Minibinder mutants against the Orphans transcription factor of Zea

An exposed loop proline, with lysines close by on either side, marks the site on the Orphans transcription factor of Zea where this 72-residue minibinder is modelled. All effects on binding described here, like the structures behind them, are computed and not measured.

Target sequence, possibly a single domain of the protein: MATQSPHVLVVDHSRVDCLVASIVLNSFNIRVTVAGGAMEALEFLDANNSHVDLILTDYCMPDMTGYDLLREVKESPRLKHIPVVITCTDVIPERIIECFEGGAEEYMIKPLKVSDVPRILSYM

Starting binder: QGVHVTKADMALVRGAFKKRPEAKELMLNLARELKKNGASKAEVKEYYLKFLKKIAKEAEDELRRENGLPPN

The two are predicted to dock like this:
């Protein structure tokens, strides 16, 4: 435990939102890998030695949505154990329902704040 | 997508920051860290707007809960 830090995959097409998430998570000694979109995230997850404890993904991405990424992760026998938190700038009930039904742990309003991190850790 | 912070949002934000002044300090500290990490002026502005909007939404939900209303 003391010899290995948790690892979060941050998936977001917004450079500033990725920076915010990285800075906040790093302040809790959480290692962060950033993917600028869902396809890049899936490529990273397909590497056999990738150890990811949680995926924090934006919903609104141009190539695949965070919901599409959630589905790919939860439909994969190898990846389905990884908890997924969806982030978005808006509260939209239809999206929240769909993400919950797809297996997301949470639908969280951006930006990530220091006060959110204990809850994120609790899903790991 | 552009985040729009209204006058009503700012009233909620001012109340929230008065109640918890450390939240404003954390917002400002993170903005400084973004600048150190090469964020542009436009990127820092985007961060501020998103943060203020989130604070307003959380404050509104808290007020609704205190008055027995469901969240928005």
């Amino acid at each position: 435990m003391a010899t290995q830090s948790p690892h979060v995959l941050v998936v977001d097409h917004s450079r500033v939102d990725c920076l915010v998430a990285s800075i906040v998570l790093n302040s809790f000694n959480i290692r962060v890998t950033v993917a600028g979109g869902a396809m890049e995230a899936l490529e990273f997850l397909d590497a056999n030695n990738s150890h990811v404890d949680l995926i924090l993904t934006d919903y609104c991405m141009p190539d695949m949505t965070g919901y599409d990424l959630l589905r790919e992760v939860k439909e994969s026998p190898r990846l389905k154990h990884i908890p997924v938190v969806i982030t978005c700038t808006d509260v939209i009930p239809e999206r929240i329902i769909e993400c919950f039904e797809g297996g997301a742990e949470e639908y969280m309003i951006k930006p990530l704040k220091v006060s959110d991190v204990p809850r994120i850790l609790s899903y790991m | 997508q552009g985040v729009h912070v209204t006058k009503a949002d700012m009233a909620l934000v001012r109340g929230a920051f008065k109640k918890r002044p450390e939240a404003k300090e954390l917002m400002l500290n993170l903005a400084r860290e973004l600048k150190k990490n090469g964020a542009s002026k436009a990127e820092v502005k985007e961060y501020y707007l998103k943060f203020l909007k989130k604070i307003a939404k959380e404050a509104e939900d808290e007020l609704r809960r205190e008055n027995g209303l469901p969240p928005n």

The binder's third helix lies across that proline, Pro111, while its second helix meets the target helix bearing Val16, Leu19, Val20 and Ile23. Each mutant is built on and compared with the current lead, initially the starting binder.

The first mutation is Lys57 to Ile, in the third helix, where the lysine hydrogen-bonds to the backbone of target Thr89. Predicted affinity is much higher, and the mutant becomes the current lead. Ile57 rests against target Val91 and Ile109, and covering these nonpolar side chains is probably worth more than an exposed hydrogen bond.

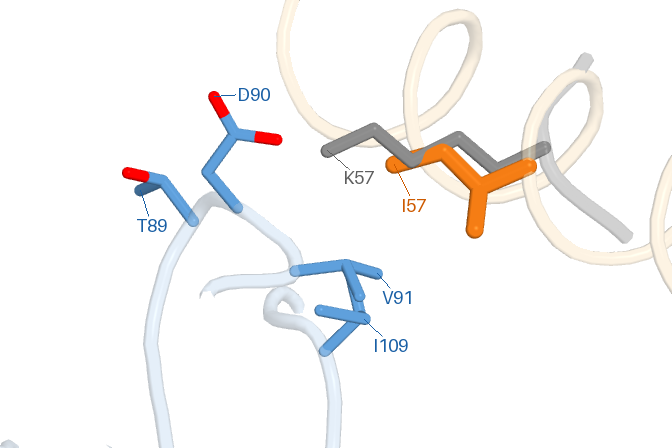
Lys57 to Ile near target Thr89, Val91 and Ile109, with the old side chain gray, the new one orange and target residues blue. These views use one predicted model apiece and draw its polar contacts as dashes; the discussion ignores those that don't recur across predictions.

Glu33 to Leu changes a second-helix residue that lies against target Ile23. Predicted binding is about the same, so Glu33 stays. Leucine makes the same contact, apparently no more usefully than glutamate's carbon chain.

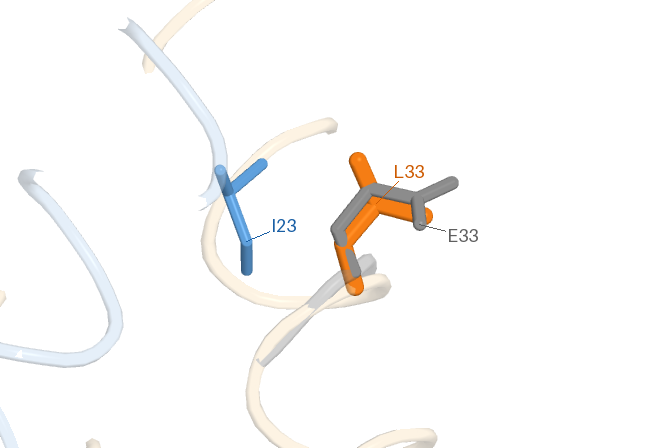
Glu33 to Leu beside target Ile23.

Glu46 to Ile and Lys54 to Trp come together in the third helix. Glu46 touches target Val16, near the like charge of Asp17. Lys54 lies along target Ile109, Pro111 and Lys113, hydrogen-bonds to the backbone of Ile109 and Pro111, and forms a salt bridge with Asp116. The pair has much lower predicted affinity. Both replacements keep the packing, but the polar bonds of Lys54 vanish. Binder Leu26 gains contact with target Lys113, while Phe51 and Glu58 lose theirs and Lys50 leaves target Pro111. The bulky indole may crowd the loop, though neither mutation is tested alone.

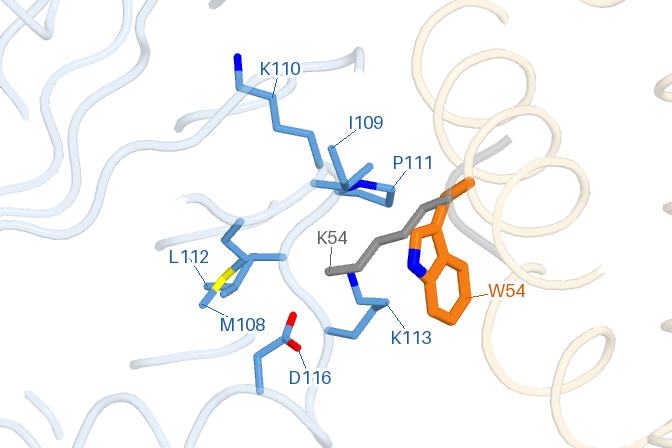
Lys54 to Trp among target Ile109, Pro111, Lys113 and Asp116.

Lys50 to Gly removes a third-helix side chain that touches target Thr89 and Pro111 and forms a salt bridge with Asp17, close to the like-charged Lys110. Predicted binding is weaker. Glycine only grazes target Lys110 and Pro111; the lost packing and charge pair are likely causes, and glycine may also loosen the helix.

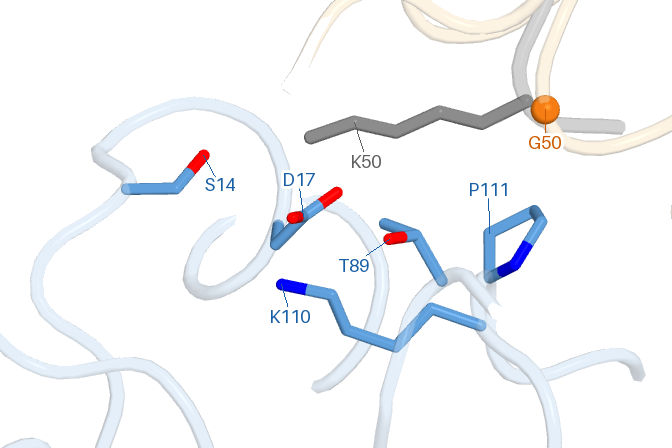
Lys50 to Gly with target Asp17, Thr89, Lys110 and Pro111.

In the second helix, Leu26 to Phe is paired with Leu30 to Ile. Leu26 has no lasting contact, and Leu30 touches target Val20 and Ile23. Predicted binding is stronger, and both mutations join Ile57 in the current lead. Phe26 reaches target Val24, Lys113 and Val114, while Ile30 keeps only Val20. The ring plausibly covers an unused nonpolar patch, but this mutant cannot separate the two effects.

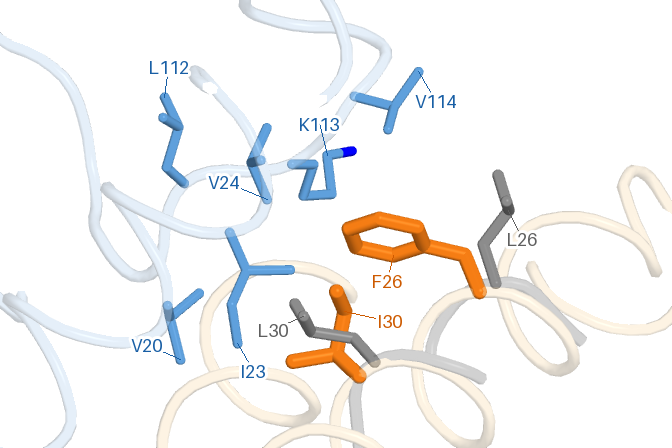
Leu26 to Phe and Leu30 to Ile facing target Val20, Ile23, Val24, Lys113 and Val114.

Ala23 to Leu enlarges a second-helix residue with no regular partner on the target. Predicted affinity hardly moves, and the current lead stands. Leu23 only brushes target Lys113. Binder Ile55 now packs against that lysine, but the like charge of binder Lys54 also comes near it, perhaps offsetting any gain.

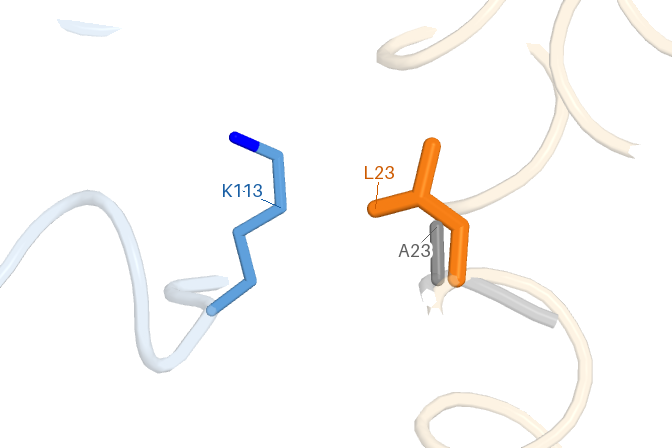
Ala23 to Leu near target Lys113.

The next mutant combines Phe26 to Pro with Lys54 to Leu, replacing the ring on target Val24, Lys113 and Val114 and the lysine bonded to the loop backbone and Asp116. Predicted binding is roughly unchanged, and neither mutation is kept. Pro26 has no stable contact, Leu54 retains the packing on target Ile109, Pro111 and Lys113, and binder Glu58 is no longer near the like charge of Asp116. The contacts do not readily explain why the losses cost so little, though one mutation may compensate for the other.

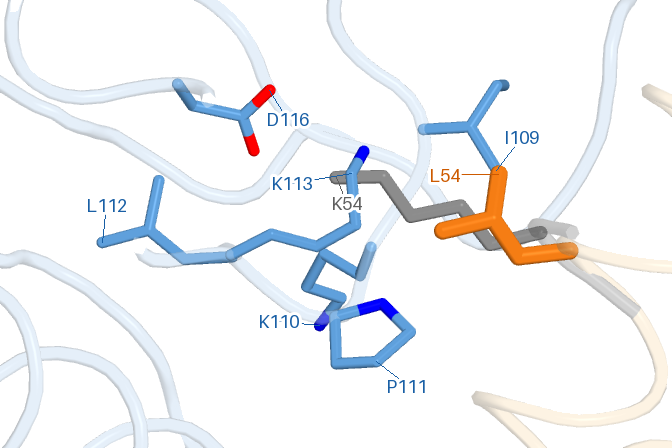
Lys54 to Leu with target Ile109, Pro111, Lys113 and Asp116.

Phe26 to Asn alone exchanges that same ring for a small polar group. The result is lower predicted affinity. Asn26 holds target Val114 but not Val24 or Lys113, and several other contacts shift, with binder Glu46 losing a hydrogen bond to target Ser14. This suggests that the ring's packing helps, although the proline double mutant shows it is not always required.

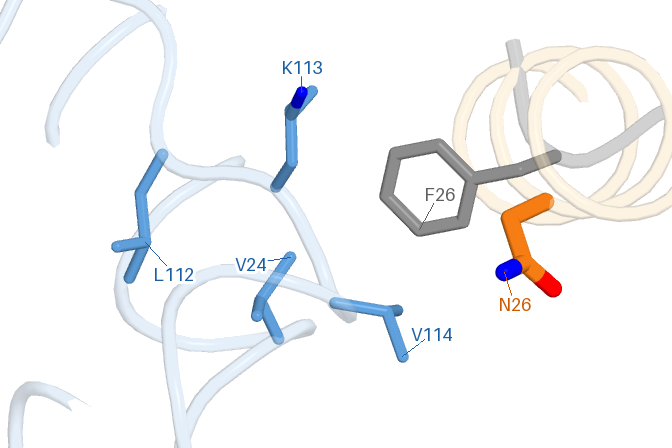
Phe26 to Asn near target Val24, Lys113 and Val114.

Asp61 to Ile alters a third-helix position that sits clear of the target. There is no real change in predicted binding, and Asp61 stays. Isoleucine also finds no partner, which probably explains the result; binder Asn37 loses contact with target Leu19 at no evident cost.

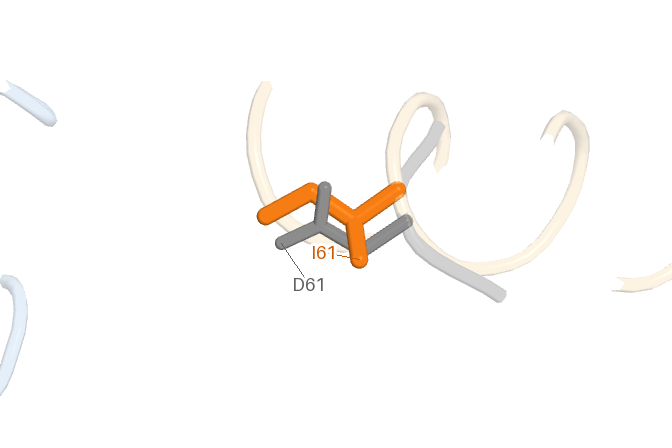
Asp61 to Ile, with no target residue near enough to draw.

Glu33 to Gln neutralizes the side chain beside target Ile23. Predicted affinity is similar, leaving the current lead in place. Glutamine keeps the contact, as leucine does, so charge seems unimportant here.

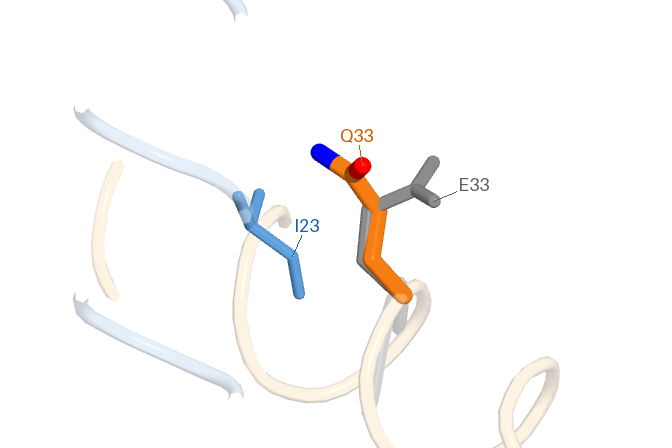
Glu33 to Gln beside target Ile23.

Glu58 to Tyr replaces a third-helix residue that forms a salt bridge with target Lys113, near the like charge of Asp116. Predicted binding is far weaker. The binder docks differently, with Tyr58 making no consistent contact. The salt bridge may help set the binder's position, or the ring may not fit the original arrangement.

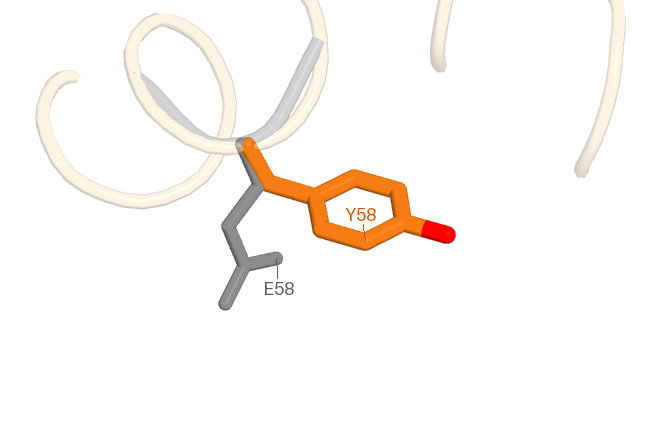
Glu58 to Tyr, with the old binder superimposed on the new pose and no target residue near enough to draw.

Ile55 to Trp enlarges a third-helix residue that just reaches target Lys113. This mutant has lower predicted affinity. Trp55 settles against Lys113 while binder Phe51 loses contact with it, so the indole may displace a more useful neighbor.

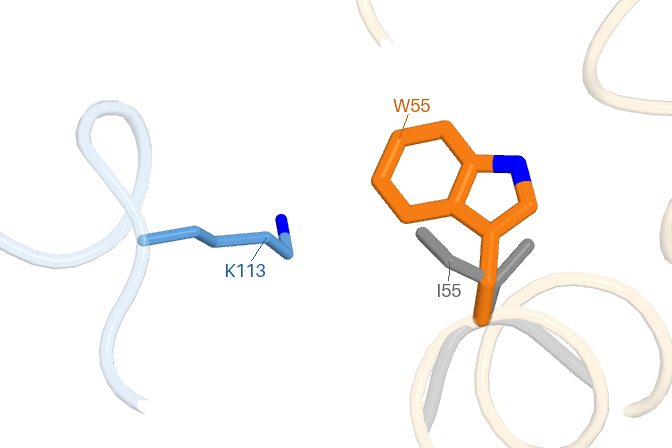
Ile55 to Trp beside target Lys113.

Ala23 to Leu is then combined with Glu33 to Gln; the alanine stands off the target and the glutamate touches Ile23. Predicted binding stays level, and the pair is not kept. Leu23 skims target Lys113 and Gln33 remains on Ile23, much as in the single mutants.

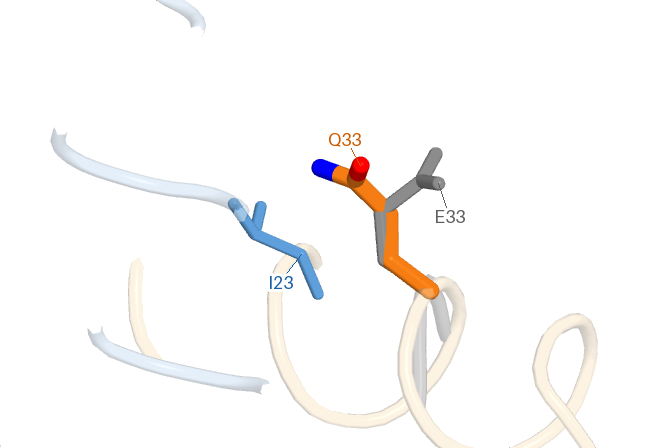
Glu33 to Gln, from the pair with Leu23, beside target Ile23.

Ala23 to Leu with Asp61 to Ile changes two residues that lack steady contacts. Predicted affinity is again comparable, and the current lead remains. Leu23 now packs against target Lys113 while Ile61 stays clear, suggesting that more packing on this lysine adds little.

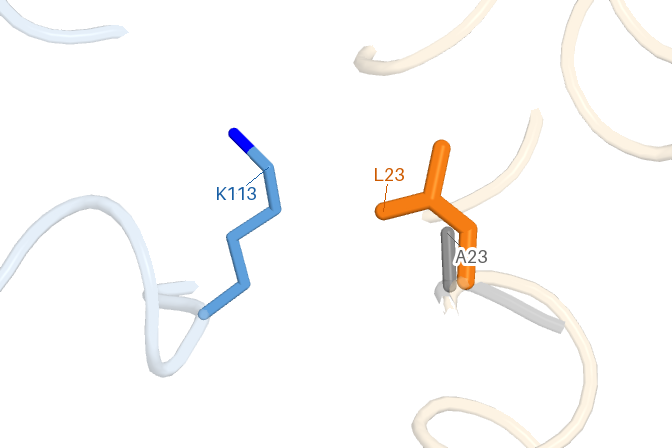
Ala23 to Leu, from the pair with Ile61, near target Lys113.

Glu33 to Gln with Asp61 to Ile removes one acid at target Ile23 and another outside the interface. The pair leaves predicted binding essentially unchanged and is set aside. Gln33 keeps Ile23 and Ile61 has no partner; a new contact between binder Ile57 and target Asp90 brings no apparent benefit.

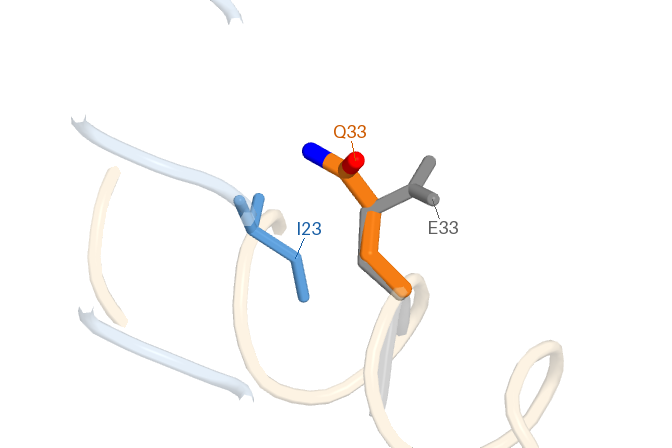
Glu33 to Gln, from the pair with Ile61, beside target Ile23.

Lys54 to Ala and Ile57 to Phe replace the lysine bonded to the target loop and Asp116 and the isoleucine on target Val91. Together they give weaker predicted binding. Ala54 scarcely reaches the loop, Phe57 covers target Val91 and Ile109, and contacts elsewhere with target Ser14, Leu19 and Thr89 drop away. Lost packing at position 54 is a plausible cause, but the larger ring could also contribute.

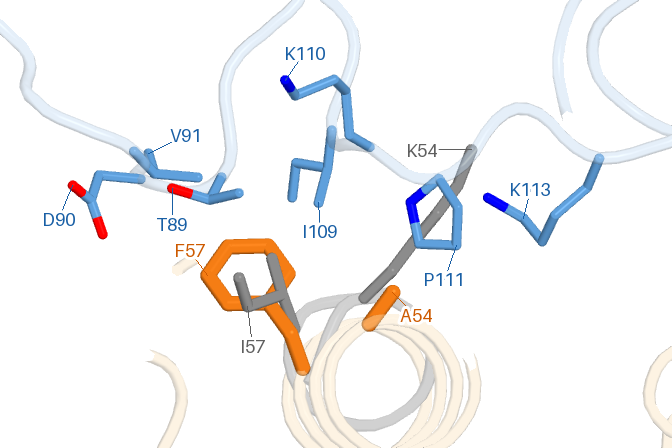
Lys54 to Ala and Ile57 to Phe with target Val91, Ile109, Pro111 and Lys113.

Lys50 to Thr and Lys54 to Gly shorten the lysines that flank target Pro111 and pair with Asp17 and Asp116, respectively. Predicted affinity is far lower. Thr50 touches target Lys110 and Pro111, Gly54 makes only glancing contact, and the salt bridges are gone. Lost packing, lost charge pairing and a more flexible helix may all play a part.

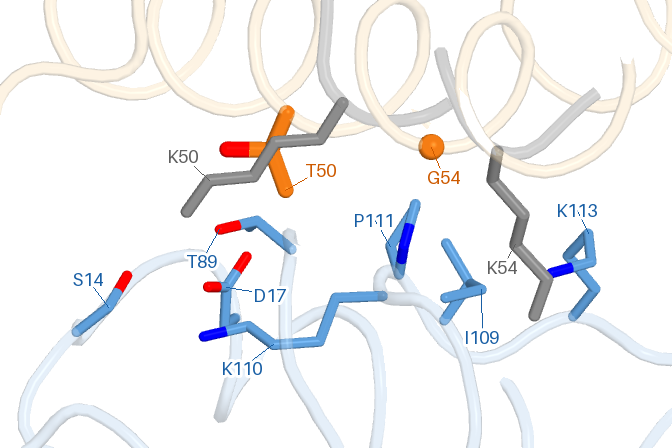
Lys50 to Thr and Lys54 to Gly with target Asp17, Ile109, Lys110 and Pro111.

The best design of the series carries Leu26 to Phe, Leu30 to Ile and Lys57 to Ile. Its predicted binding is much stronger than the starting binder's, and its interface is modelled with confidence.

Final sequence: QGVHVTKADMALVRGAFKKRPEAKEFMLNIARELKKNGASKAEVKEYYLKFLKKIAIEAEDELRRENGLPPN

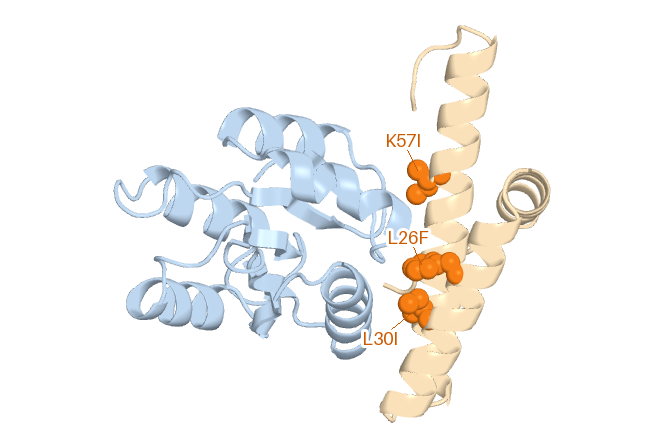
The final complex, with the target pale blue, the binder pale orange and the side chains that differ from the start as orange spheres.

The predictions favor nonpolar side chains on this target's nonpolar patches: isoleucine at binder position 57 against target Val91, and phenylalanine at 26, introduced alongside Ile30, against Val24 and Val114. They also favor keeping binder Lys50 opposite target Asp17 and Glu58 opposite Lys113. Position 54 appears to need an aliphatic chain long enough to lie along the Pro111 loop, either lysine or possibly leucine, though it is only changed in pairs. Binder Leu34, Glu43, Tyr47 and Phe51 supply further contacts but are untested.

The predictions argue against glycine at 50, asparagine at 26, tryptophan at 55 and tyrosine at 58, and less directly against very small or very bulky residues at 54. The substitutions tried at 23, 33 and 61 make little difference to predicted affinity.